Mutating a Minibinder Against a Mut7-C RNAse Domain

The target was a Mut7-C RNAse domain-containing protein from Halobacteria. Its binding site combined an acidic patch, several basic side chains and stretches of nonpolar surface, spread over loops, helices and strands. All structures and binding outcomes described here were computed rather than measured.

Target sequence: MPTEGSADDDEPTADGETPRVLLDVMCGKLATYLRMCGYDAAYALDRGIEDDDRLLSLAADEERTLITRDRELAARAADAVLLTERDVLDQLRELAAAGYPVALADEPTRCGACNGRVERVDSEGGDDGDDADPPEYVPNDRRPAWRCRDCGRWFWKGGHWESVAERLAEV

Starting binder, 71 residues: PPPLPPNLEDAPDDAIDIAEYLYQNYGDAEEYLRALREAGRRGDMQELKRLVREMMREFGLKDFWFRLLYQ

The predicted pose of the binder on its target:
Amino acid sequence: MPTEGSADDDEPTADGETPRVLLDVMCGKLATYLRMCGYDAAYALDRGIEDDDRLLSLAADEERTLITRDRELAARAADAVLLTERDVLDQLRELAAAGYPVALADEPTRCGACNGRVERVDSEGGDDGDDADPPEYVPNDRRPAWRCRDCGRWFWKGGHWESVAERLAEV
Amino acid sequence: PPPLPPNLEDAPDDAIDIAEYLYQNYGDAEEYLRALREAGRRGDMQELKRLVREMMREFGLKDFWFRLLYQ
Repeated sequence: MPTEGSADDDEPTADGETPRVLLDVMCGKLATYLRMCGYDAAYALDRGIEDDDRLLSLAADEERTLITRDRELAARAADAVLLTERDVLDQLRELAAAGYPVALADEPTRCGACNGRVERVDSEGGDDGDDADPPEYVPNDRRPAWRCRDCGRWFWKGGHWESVAERLAEV
Repeated sequence: PPPLPPNLEDAPDDAIDIAEYLYQNYGDAEEYLRALREAGRRGDMQELKRLVREMMREFGLKDFWFRLLYQ
């Protein structure tokens, strides 16, 4: 008998249970937005993918939904979203209509630059002497900061975060 | 900011953003702009992807999309 309710969720969420996605080479800007929305969003060029066959293999191996503007590639993938818009905000609207929430995460969980996990850094500063102090461009006003485990980049809820929030509010 | 080159508007997609960045920050990117425009006119998705890969690798554009959004 086929199993009922095999739990392939057709309704992704915006929290830590959002679908894992893989962005084709022409969707790099979208990958950054989705990371800021809490998605585990791999990007083809970050992974050194040089052709479509390897991209499809990666999507299958890591059980990621492929996001692409390439119609023929999308047709070859087991699970894909085909985008038709050129502008990233319109692409986000396409994803939202397809059931992918596009709200800025309450707390950063993914690095917008590299997709690494970010970790909150307490206001008292570092636990490692070399990496304890944030760079000067990070506010020192007691607001929370996060640091990427992979690339070391710092994040906080400041002007750039608010600017992205404004753009997403129009999606 | 420098004006957008006239032929950039014929190039589609993310490639426009990369080509515009190269033009504004590295000077001569005309070969890539021409190739992107030709591939875009043909709807040649494979050539567009190849050009994006080459530009990103050749110019070491690590973090490009992140920097673009935070500017």

In the starting model, an early binder loop lay by target R86, and helix 1 met target M26 to K29. Binder helix 3 faced target D24, L45, D52 and D70, while helix 4 and the loop before it reached target T32, Y33, R153 and F155. Each candidate was made by mutating the binder's parent sequence, the best design so far, and was compared with it.

1. M45R/L69N was computed to be highly unfavorable. The parent's M45, in helix 3, had packed against target M26, R69 and D70, and its L69, in helix 4, against target T32 and Y33. The candidate could not be placed reliably on the target. A positive charge near target R69 or the loss of a hydrophobic contact could have been responsible, but the two were not separated.

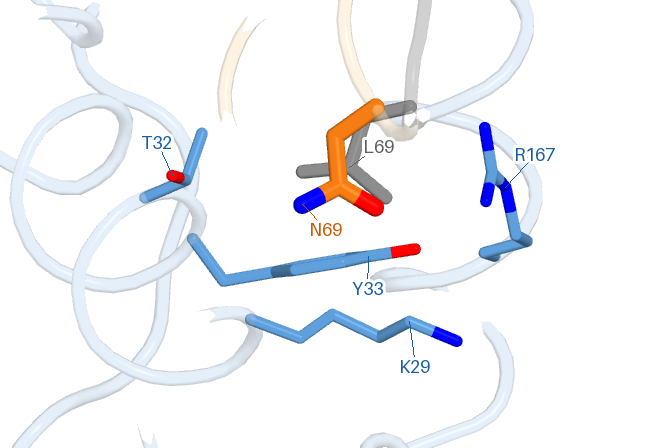
L69N with target K29, T32, Y33 and R167, showing the old side chain in gray, the new one in orange and target residues in blue. Each close-up shows one of several predicted models, with close polar atoms joined by dashes; the text goes by what most predictions agree on, which may be fewer bonds.

2. A11L made the modelled interaction stronger. The backbone of this loop alanine had hydrogen-bonded to target R86, which the leucine only grazed. Nearby, binder P12 gained packing on target R69, and binder D13 formed hydrogen bonds to the backbone of target R86 and V88, although binder D14 lost one to the backbone of target C27. The benefit probably came from resettling the neighboring residues. This candidate became the parent sequence.

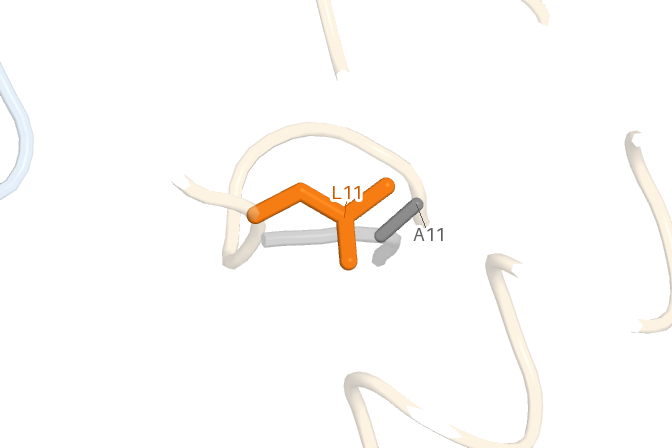
A11L, with no target residue near enough to be drawn.

3. D10W scored level with the parent and was not kept. The aspartate's backbone hydrogen bond to target R86 gave way to glancing contact with target R69 and R86. The large indole ring apparently found little to bury itself against from this loop position.

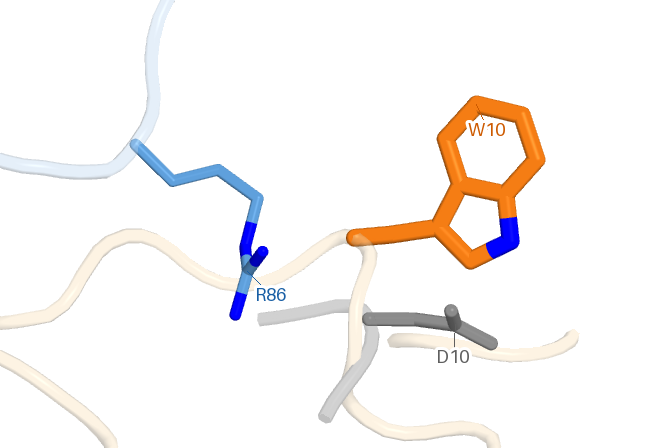
D10W with target R86, the old binder overlaid on the new pose.

4. R53K was computed to be neutral, so the arginine stayed. Both residues packed against target V25 and L45 from helix 3, and the lysine replaced packing on target E50 with a hydrogen bond to its backbone. Either long, positively charged side chain seemed to suit this mixed nonpolar and acidic surface.

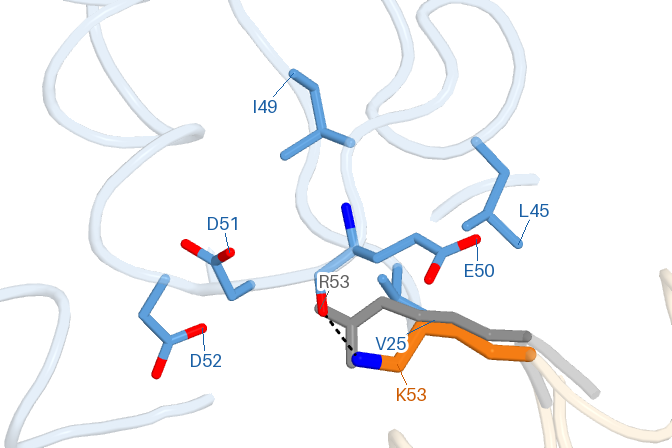
R53K with target V25, L45 and I49 through D52.

5. With E9Q/M56L, the modelled interaction hardly changed. Loop position 9 brushed target R86 before and after, and leucine took over the methionine's packing on target L45 from helix 3, as might be expected of a similarly sized hydrophobic residue. Binder V52 and R53 lost packing on target V25 and L45, respectively. Neither mutation was kept.

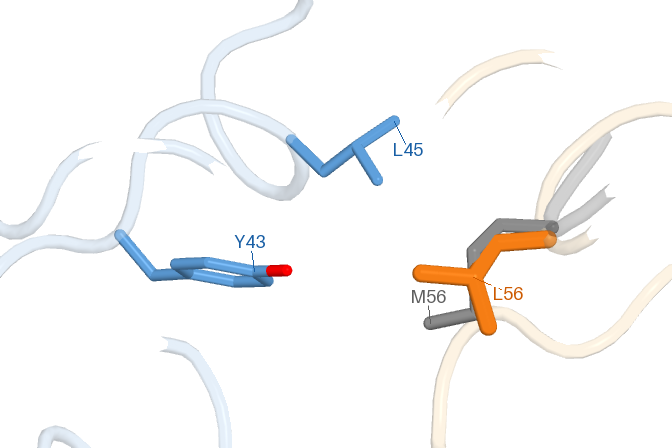
M56L with target Y43 and L45.

6. W65F/Y70R, both in helix 4, scored above the parent. Phenylalanine preserved the tryptophan's packing on target G28 and K29 but gave up its packing and hydrogen bond with target Y43. The tyrosine had rested against target M36, F155 and H160, whereas the arginine only skimmed target W154, F155, W156 and H160. These reduced contacts did not explain the gain, and neither mutation could be credited alone. Both entered the parent sequence.

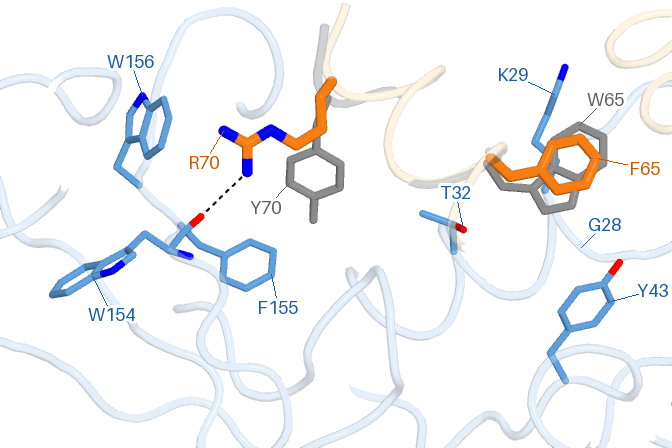
W65F/Y70R with target G28, K29, T32, Y43 and W154 through W156.

7. A15V was computed to be unfavorable and was dropped. In helix 1, the valine packed on target M26, which the alanine had scarcely reached, but the binder shifted. Binder L8 gained contacts with target K29 and Y33, while binder P12 lost target M26 and R69, and binder D13 lost its backbone hydrogen bond with target R86. The branched side chain may have been too bulky for the existing fit.

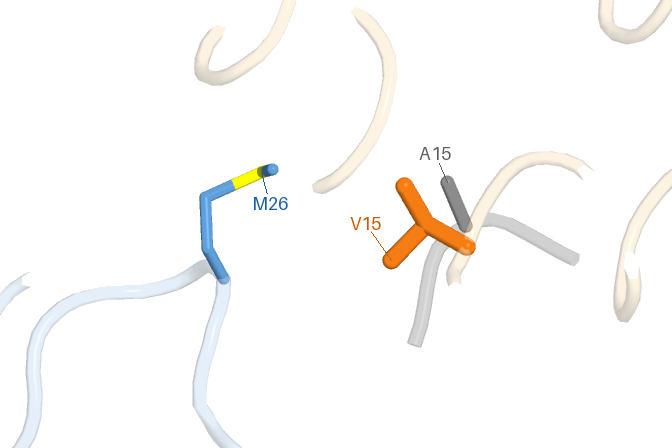
A15V with target M26.

8. M56F/D63N scored far below the parent. The binder took a different pose, in which F56 had no stable contact in place of the methionine's packing on target L45. D63, in the loop before helix 4, had formed a salt bridge with target R153, but N63 lay against target D51 instead. This pair alone could not show which mutation mattered, and it was discarded.

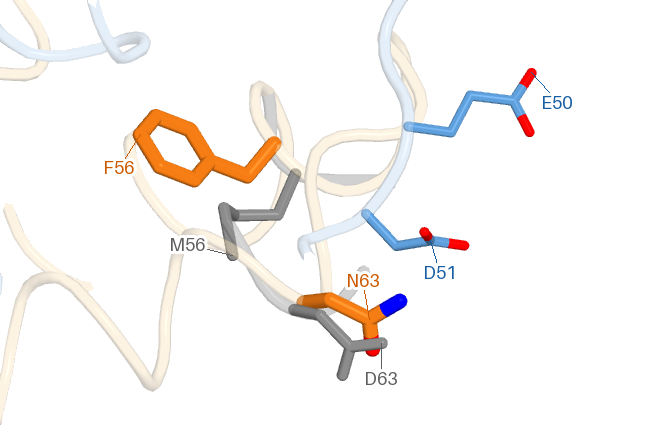
M56F/D63N with target E50 and D51, the old binder overlaid on the new pose.

9. D63N by itself made the modelled interaction much weaker, and no dependable pose emerged. Asparagine is close to aspartate in shape but lacks the charge needed for a salt bridge with target R153. That charge therefore appeared to anchor the loop, and its loss could have accounted for the previous result too. The aspartate was retained.

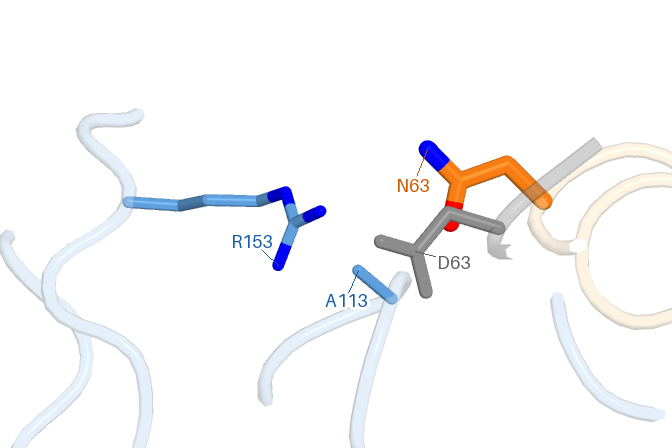
D63N with target A113 and R153, the variant overlaid on the earlier design's pose.

10. R57K made no appreciable computed difference and was not adopted. Neither side chain at this helix 3 position held a lasting contact with the target, and the exchange preserved the positive charge.

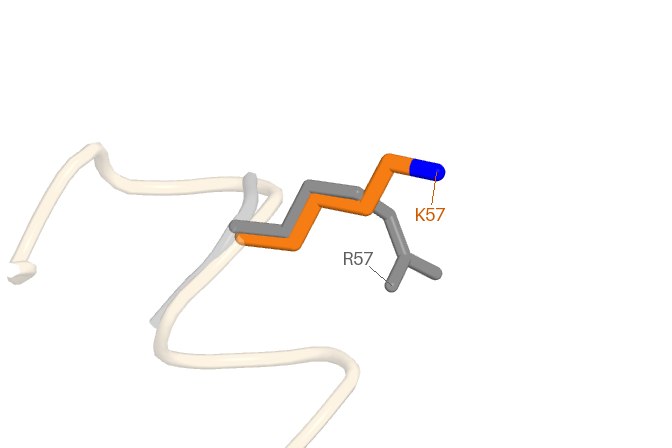
R57K, with no target residue within drawing range.

11. D17E scored below the parent, which was kept. The glutamate maintained the salt bridge from helix 1 to target K29 and added packing against it, so the contacts offered no clear explanation. One possibility is that the shorter, less flexible aspartate already spanned the gap well.

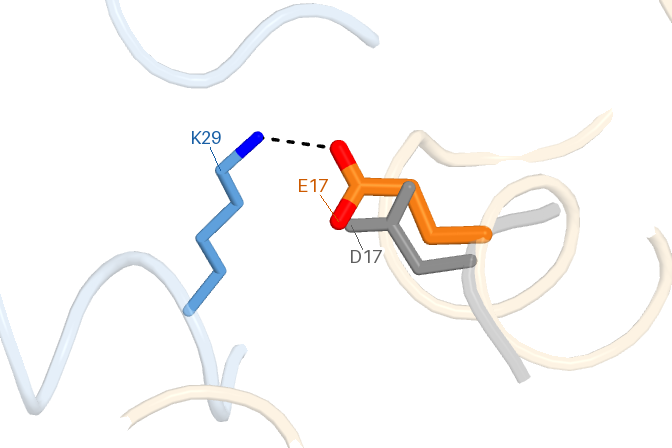
D17E with target K29.

12. The modelled interaction was about as strong after E9Y/L69M as before. Y9 lost the glutamate's faint contact with target R86. M69 packed on target T32 and Y33 as leucine had, and its backbone hydrogen-bonded to target H160. This patch seemed to accept either hydrophobic residue, but neither mutation was carried forward.

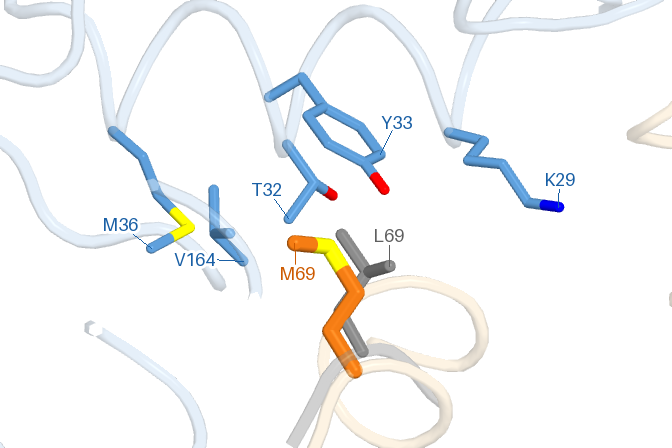
L69M with target K29, T32, Y33, M36 and V164.

13. L11Y/R70Y was computed to be unfavorable. Y11, like leucine, only grazed target R86. The restored Y70 packed on target M36 and H160 and made a backbone hydrogen bond to H160, more than the arginine had done. Binder D14 traded a hydrogen bond to the backbone of target K29 for one to that of C27. The added contacts thus brought no net benefit, and the cost could not be assigned to one mutation. Both were set aside.

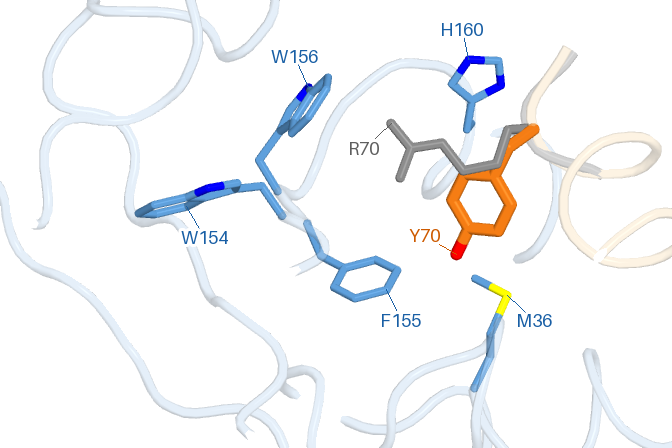
R70Y with target M36, W154, F155, W156 and H160.

14. D13N/R70K scored well below the parent and was also dropped. From helix 1, D13 had made a salt bridge with target K29 and hydrogen bonds to the backbone of target R86 and V88, despite lying near the like charge of target D87. N13 made only a hydrogen bond to D87, and K70 lost the arginine's light contacts. Disruption of the D13 network was the likelier cause, though it was not tested alone.

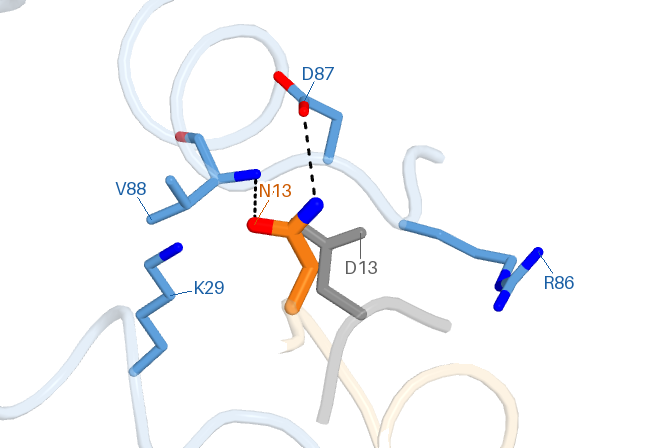
D13N with target K29, R86, D87 and V88.

15. L11F weakened the modelled interaction sharply, so leucine remained. Both side chains made only marginal contact with target R86, while binder D13 gained packing on R86 and binder D14 a hydrogen bond to the backbone of target C27. The contacts did not account for the loss. Taken with the L11Y candidate, it suggested that an aromatic ring suited this loop poorly.

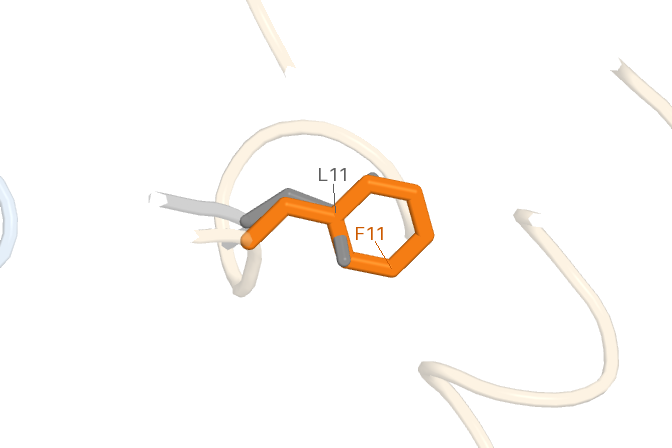
L11F, with no target residue close enough to appear.

16. R37Q/M45E was computed to be favorable. Position 37, in helix 2, had no persistent target contact in either form. E45 kept the methionine's packing on target R69 and D70 and added a salt bridge with R69. Binder P12 gained packing on target R86 and binder K49 on target D24, although binder D63 came near the like charge of target D46. The new salt bridge was a plausible cause, consistent with the poor result of the M45R candidate, but neither change at position 45 was made alone. Both mutations were kept.

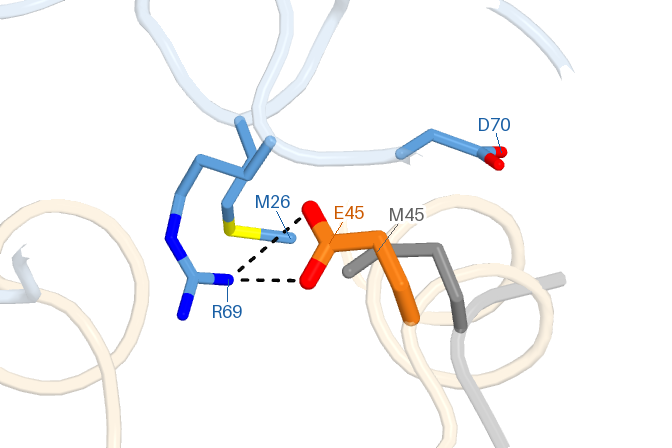
M45E with target M26, R69 and D70.

This last candidate, A11L/R37Q/M45E/W65F/Y70R relative to the start, was the best overall. It scored far above the starting binder, and its interface was predicted with confidence.

Final sequence: PPPLPPNLEDLPDDAIDIAEYLYQNYGDAEEYLRALQEAGRRGDEQELKRLVREMMREFGLKDFFFRLLRQ

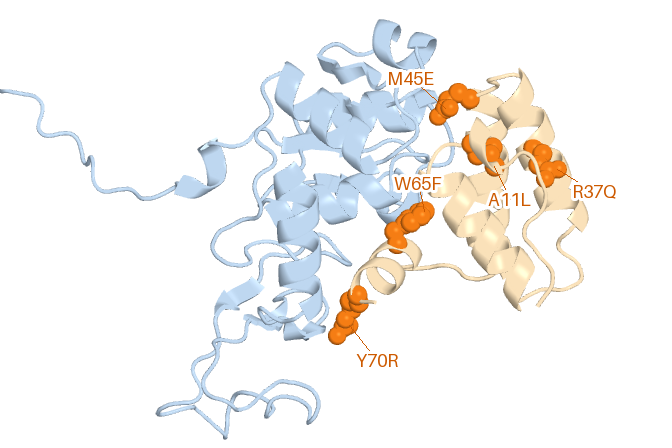
The final complex, with the target in pale blue, the binder in pale orange and side chains that differ from the start as orange spheres.

For this target, the predictions favored acidic binder residues facing its basic side chains: D63 at target R153, which had the clearest support, D13 and D17 at target K29, and probably E45 at target R69. Binder K49 and Q46 met the acidic patch around target D52 and D70, and binder D14 hydrogen-bonded to the backbone of target G28 and K29, though these three were never varied.

The favored models also placed hydrophobic binder residues between these polar contacts: P12 and V52 on target M26, methionine or leucine at 56 on target L45, F65 on target G28 and K29, F66 on target F155, and leucine or methionine at 69 on target T32 and Y33. Leucine was preferred at binder position 11, and arginine at 70 in combination with F65, although both barely reached the target. The predictions argued against neutralizing binder D63 and probably D13, lengthening D17, enlarging A15 to valine, placing an aromatic ring at 11, or combining M45R with L69N.